# Mutating a minibinder against a Herbaspirillum invasion protein

The target is an invasion protein from Herbaspirillum, possibly a single domain of it.

Target sequence: MYRPYKALILGATLASTLCAAPAGAANLCFEQAGARYGVSPLILQAIAQQESGMNPRALNRNRNGTRDIGIMQINSSWLGFLARYRISESDLLDACTNIHVGAWILGSNFQRMGVSWEALGAYNAVSPEKRARYATQVIARLRHLLREAR

Starting binder: MKKFSKFRYIFSLEFMKELLEEYKKSTDSEEKKIFLEVFLLLLQEFFKQNNASEEEKRKIIKEFIRKLNQ

Every structure and outcome here is a computer prediction, not a measurement.

## Step 1: Ile34Phe + Glu37Met

Binder Ile34 rests against target Ile139, Ala140 and Arg143, while binder Glu37 forms salt bridges with target Arg143 and Arg147.

The pair is predicted to weaken binding sharply, and the starting design remains the current lead. No reliable bound structure emerges. Methionine cannot replace the salt bridges, and phenylalanine may be too bulky, but either could be responsible.

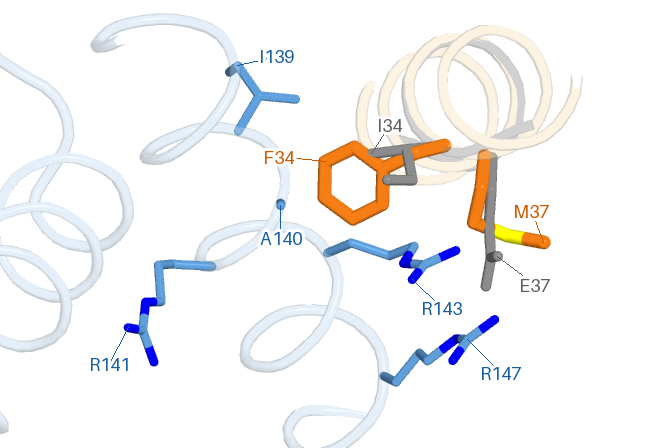
Ile34Phe + Glu37Met overlaid on the earlier pose near target Ile139, Arg143 and Arg147, with old side chains gray, new ones orange and target residues blue. Throughout, dashed lines are the polar contacts of just the one model drawn; only those that persist from model to model count as bonds in the text.

## Step 2: Tyr9Ala + Leu19Met

Binder Tyr9 has no consistent contact with the target. Binder Leu19 leans on target Trp117.

Predicted affinity decreases, so neither mutation is kept. Met19 reaches target Ile139 as well as Trp117, but binder Phe15 loses Trp117 and binder Ile34 loses Ile139 and Ala140. The longer side chain may unsettle its neighbors, or Tyr9 may support the binder's fold.

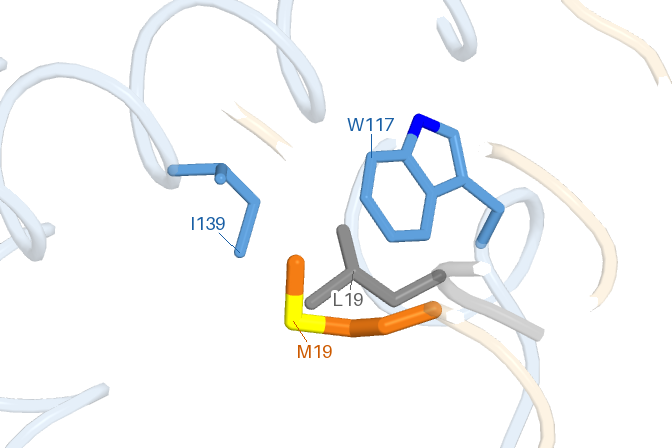
Leu19Met beside target Trp117 and Ile139.

## Step 3: Arg8Ala + Val38Pro

Binder Arg8 makes no lasting target contact here. Binder Val38, in the second helix, sits against target Ile139, Leu142 and Arg143.

This is computed to be highly unfavorable and is dropped. The binder's placement becomes uncertain. Proline is the likely culprit, since it lacks a backbone amide hydrogen and can kink a helix that supplies much of the interface.

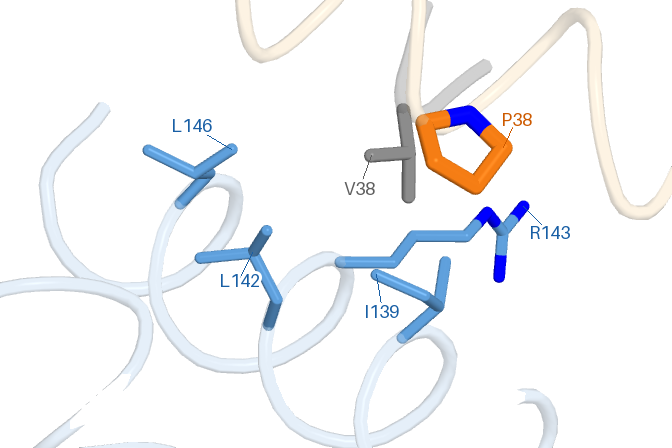
Val38Pro with target Ile139, Leu142 and Arg143.

## Step 4: Glu18Ser + Glu37Ser

Binder Glu18 touches target Ser116, and binder Glu37 pairs with target Arg143 and Arg147.

The two serines are predicted to be deleterious, and the current lead stands. Ser18 keeps Ser116 and hydrogen-bonds to the target's Trp117 backbone, while Ser37 hydrogen-bonds to Arg147. Both salt bridges vanish, however, and binder Val38 loses target Leu142. Neutral hydrogen bonds probably repay only part of the lost charge pairing.

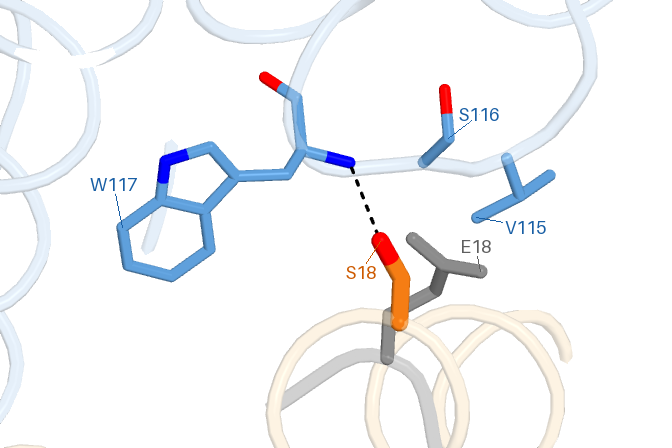
Glu18Ser next to target Val115, Ser116 and Trp117.

## Step 5: Leu19Met + Leu42Val

Binder Leu19 contacts target Trp117, and binder Leu42 contacts target Leu146.

Predicted affinity falls steeply, and the variant is discarded. It has no dependable docking arrangement to inspect. Valine is shorter than leucine and less comfortable in a helix, which could add to any cost of Leu19Met.

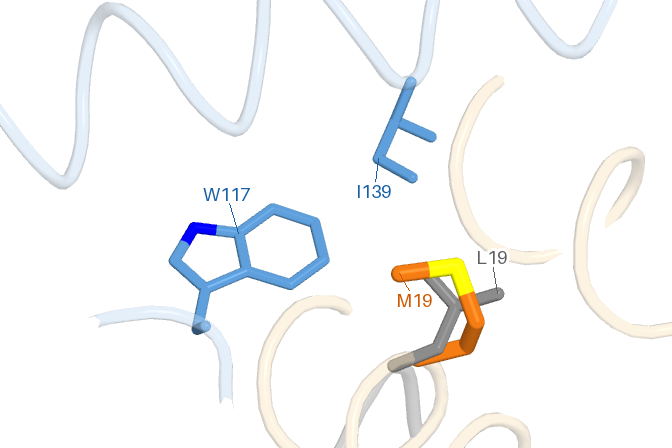
Leu19Met superimposed on the earlier pose, with target Trp117 and Ile139.

## Step 6: Glu18Gln + Ile34Lys

Binder Glu18 lies against target Ser116. Binder Ile34 covers target Ile139, Ala140 and Arg143.

These mutations are predicted to be strongly deleterious and are not retained. The complex cannot be modeled with confidence. Lysine is the more plausible cause, as it would put a positive charge on a nonpolar patch beside an arginine.

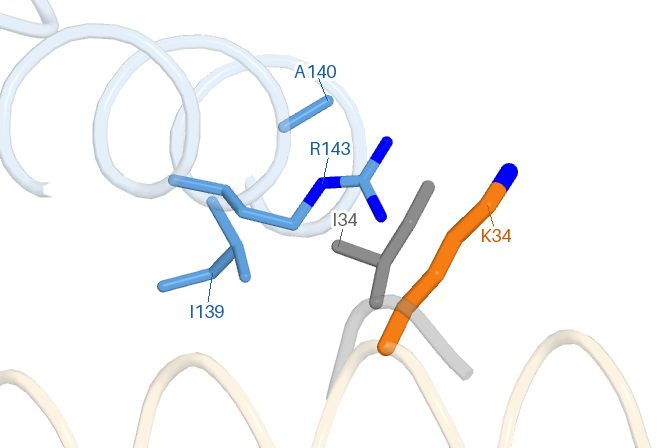
Ile34Lys near target Ile139, Ala140 and Arg143.

## Step 7: Ile34Leu + Glu45Tyr

Binder Ile34 sits on target Ile139, Ala140 and Arg143. Binder Glu45, farther along the second helix, has no regular partner on the target.

The combination is predicted to strengthen binding greatly and becomes the current lead. Leu34 keeps the same partners, and Tyr45 settles against target Leu42, Leu146 and Ala149, although binder Glu31 slips away from target Thr136. The ring probably helps by covering more hydrophobic surface. Leucine also suits a helix better than isoleucine, so both mutations may contribute.

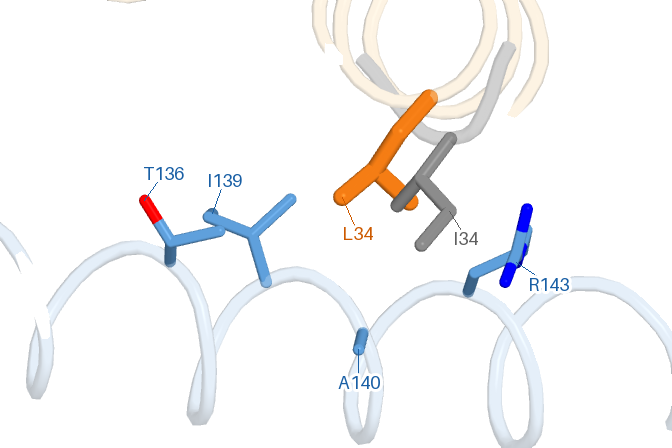
Ile34Leu with target Ile139, Ala140 and Arg143.

## Step 8: Ile10Asn + Tyr45Leu

Binder Ile10 does not consistently touch the target, while binder Tyr45 spans target Leu42, Leu146 and Ala149.

Predicted affinity drops heavily, so the current lead keeps both residues. No trustworthy complex is obtained. Leucine may be too small to stand in for the ring, though asparagine, a poor helix former, could also destabilize the first helix.

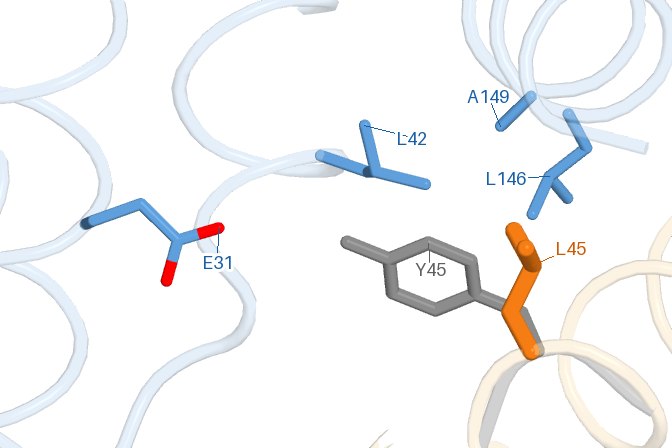
Tyr45Leu placed on the earlier pose beside target Leu42, Leu146 and Ala149.

## Step 9: Arg8Asn + Gln44Glu

In the current lead, binder Arg8 forms a salt bridge with target Glu31, and binder Gln44 only grazes target Arg150.

This pair is computed to be favorable, and both mutations carry forward. Asn8 gives up the salt bridge and just brushes target Val39 and Pro41, while Glu44 gains one with Arg150. Binder Leu19 also picks up target Ile139, and binder Phe11 loses Val39. An extra acid facing the target's arginine-rich stretch plausibly outweighs the lost pairing.

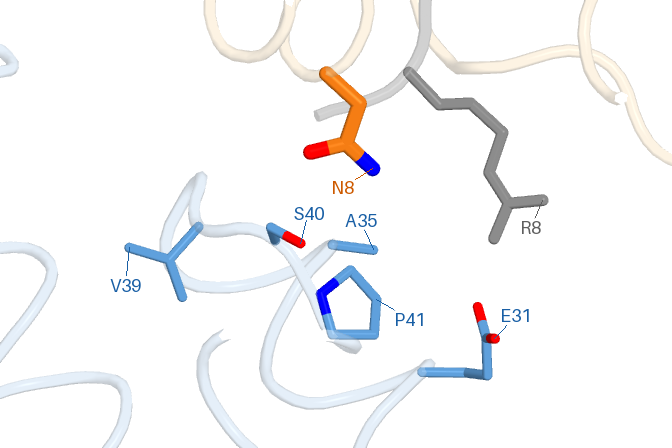
Arg8Asn among target Glu31, Val39 and Pro41.

## Step 10: Phe11Asn + Leu42Gln

Binder Phe11 nestles among target Ser40, Ile43, Phe110 and Val115. Binder Leu42 meets target Leu146.

Binding is predicted to weaken severely, and the variant is set aside. It finds no convincing position on the target. Both mutations put polar amides against largely hydrophobic surface, and losing the broadly engaged phenylalanine probably costs more.

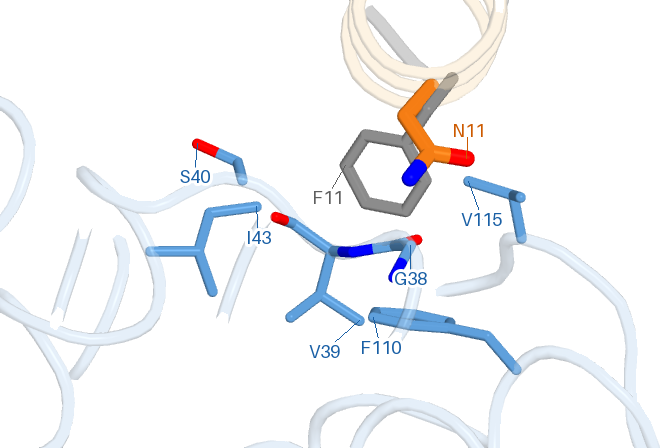
Phe11Asn overlaid on the earlier pose, with target Ser40, Ile43, Phe110 and Val115.

## Step 11: Glu31Gln + Leu41Ile

Binder Glu31 makes only glancing contact with target Thr136, and binder Leu41 lies against target Leu146 and Arg150.

The result is computed to be very unfavorable, leaving the current lead in place. Gln31 sits more firmly on Thr136, and Ile41 keeps both partners. However, binder Val38 loses target Leu142, and binder Tyr45 loses target Leu42 and Ala149. Isoleucine's branch near the backbone may shift the helix, though the contacts do not fully explain so large a drop.

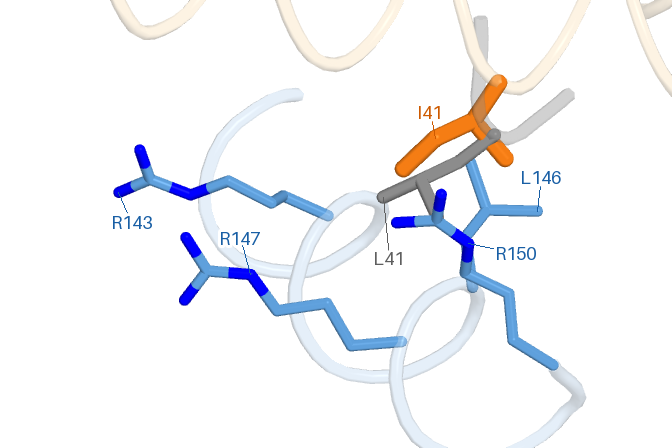
Leu41Ile near target Leu146 and Arg150.

## Step 12: Phe7Lys + Glu18Met

Binder Phe7 touches target Gly38. Binder Glu18 now contacts target Ser116 and Trp117 and hydrogen-bonds to the Trp117 backbone.

Predicted affinity increases, making this the current lead. Lys7 still touches Gly38, while Met18 trades the hydrogen bond for packing across Val115, Ser116 and Trp117. Binder Phe11 regains target Val39, and binder Phe15 and Leu42 both reach target Leu142. A long nonpolar side chain seems to suit this loop edge, although the lysine's share is unknown.

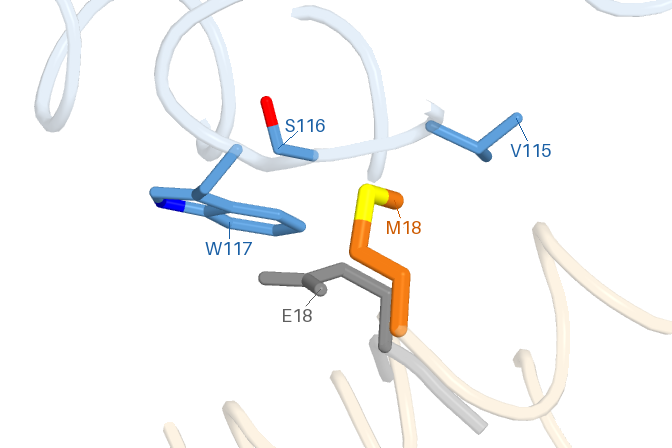
Glu18Met alongside target Val115, Ser116 and Trp117.

## Step 13: Phe15Leu + Leu34Glu

Binder Phe15 is surrounded by target Ile43, Val115, Leu120, Ile139 and Leu142. Binder Leu34 rests on target Ile139, Ala140 and Arg143.

The mutations are predicted to be deleterious, and neither is adopted. Leu15 retains only Ile43, and Glu34 only Arg143, without a salt bridge. Binder Lys7 also loses target Gly38, and binder Phe11 loses Phe110 and Val115. Leucine probably underfills the hydrophobic hollow, while glutamate is a poor match for Ile139 and Ala140.

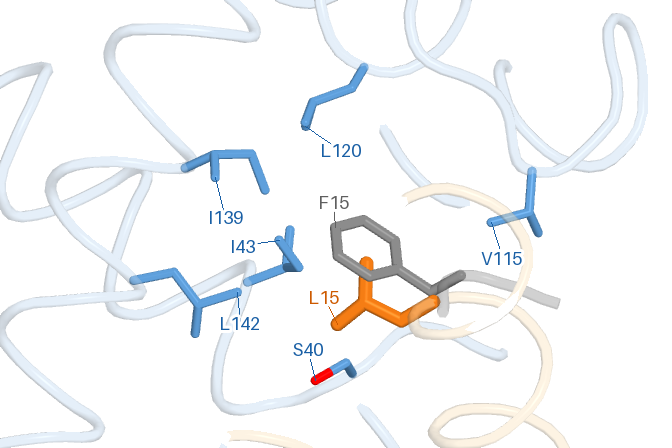
Phe15Leu with target Ile43, Val115, Leu120, Ile139 and Leu142.

## Step 14: Phe11Asn + Ser12Ile

Binder Phe11 contacts target Val39, Ser40, Ile43, Phe110 and Val115. Its neighbor Ser12 has no stable target contact.

The pair is predicted to weaken binding and is rejected. Asn11 no longer holds onto the target, Ile12 merely skims Ser40, and binder Tyr45 loses target Ala149. The isoleucine appears poorly placed to make up for the missing ring.

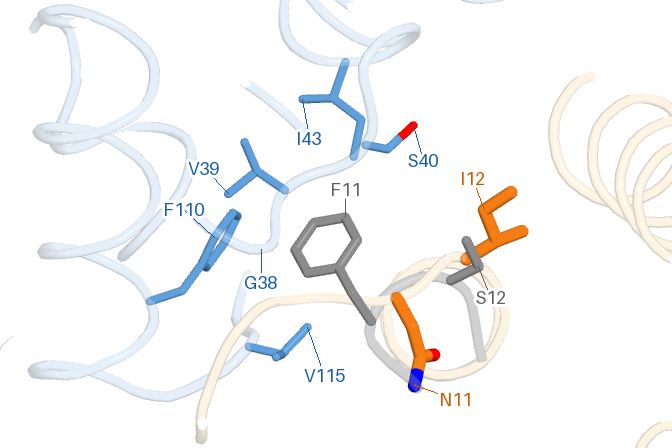
Phe11Asn + Ser12Ile near target Val39, Ser40, Ile43, Phe110 and Val115.

## Step 15: Phe11Trp + Phe35Met

Binder Phe11 occupies the patch from target Val39, Ser40 and Ile43 across to Phe110 and Val115. Binder Phe35 touches target Trp117, Thr136 and Ile139.

Predicted affinity decreases, so both phenylalanines stay. Trp11 keeps all its partners except Val115, and Met35 keeps only Trp117. Binder Phe15 loses target Val115 and Leu120, and binder Leu42 loses Leu142. Tryptophan may crowd the neighboring packing, while methionine seems to cover less than the flat ring did.

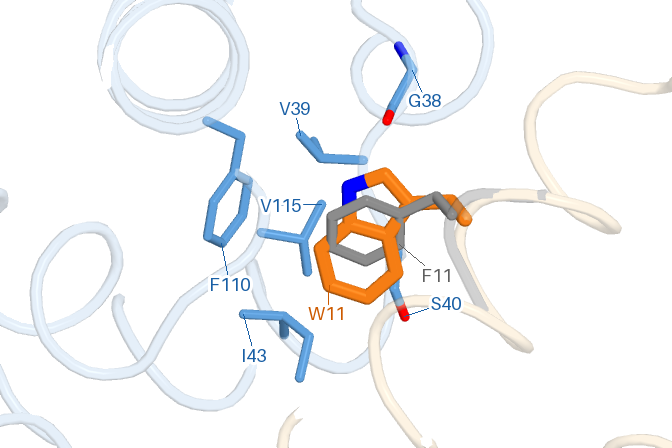
Phe11Trp beside target Val39, Ser40, Ile43, Phe110 and Val115.

## Step 16: Glu22Lys + Leu42Gln

Binder Glu22 lies against target Trp117, and binder Leu42 against target Leu142 and Leu146.

This is predicted to be roughly neutral, and the current lead is retained. Lys22 still touches Trp117, while Gln42 only brushes the two leucines. Binder Phe15, Met18 and Phe35 lose target Leu120, Val115 and Thr136, respectively. The contacts do not explain why this costs so little. Position 42 may tolerate glutamine, or the lysine may compensate.

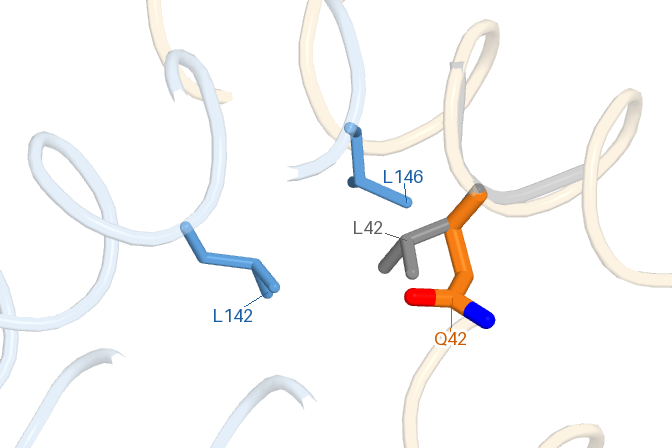
Leu42Gln with target Leu142 and Leu146.

## The final design and what the target wants

The best design comes from step 12 and carries Phe7Lys + Arg8Asn + Glu18Met + Ile34Leu + Gln44Glu + Glu45Tyr. Its interface is modeled with confidence, and its predicted binding is far stronger than that of the starting binder.

Final binder: MKKFSKKNYIFSLEFMKMLLEEYKKSTDSEEKKLFLEVFLLLLEYFFKQNNASEEEKRKIIKEFIRKLNQ

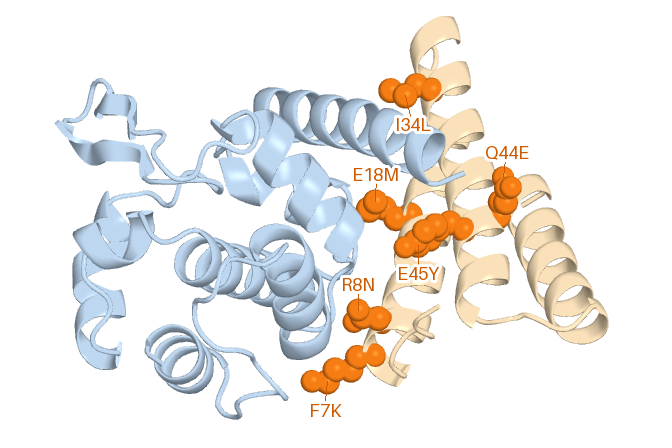
The whole final complex, with the target pale blue, the binder pale orange and the side chains that differ from the start as orange spheres.

Since every step changes two residues, the preferences at individual positions are inferences. The predictions favor a hydrophobic center, with binder Phe11 and Phe15 covering target Ile43, Phe110, Val115, Leu120 and Leu142, and binder Met18, Leu19 and Phe35 gathered around target Trp117. Along the target helix that carries Ile139 and Leu146, they favor aliphatic side chains at binder positions 34, 38 and 41, followed by a tyrosine at 45. Acids at binder positions 37 and 44 complement target Arg143, Arg147 and Arg150. Binder positions 22 and 42 appear more forgiving, though valine at 42 accompanies a large predicted loss.

The predictions argue against replacing the central phenylalanines, putting a charge or an aromatic ring at binder position 34, removing the acid at 37, or placing proline within the second helix. Even conservative swaps such as Leu19Met and Leu41Ile appear only in variants with weaker predicted binding, so shape seems to matter as much as hydrophobicity.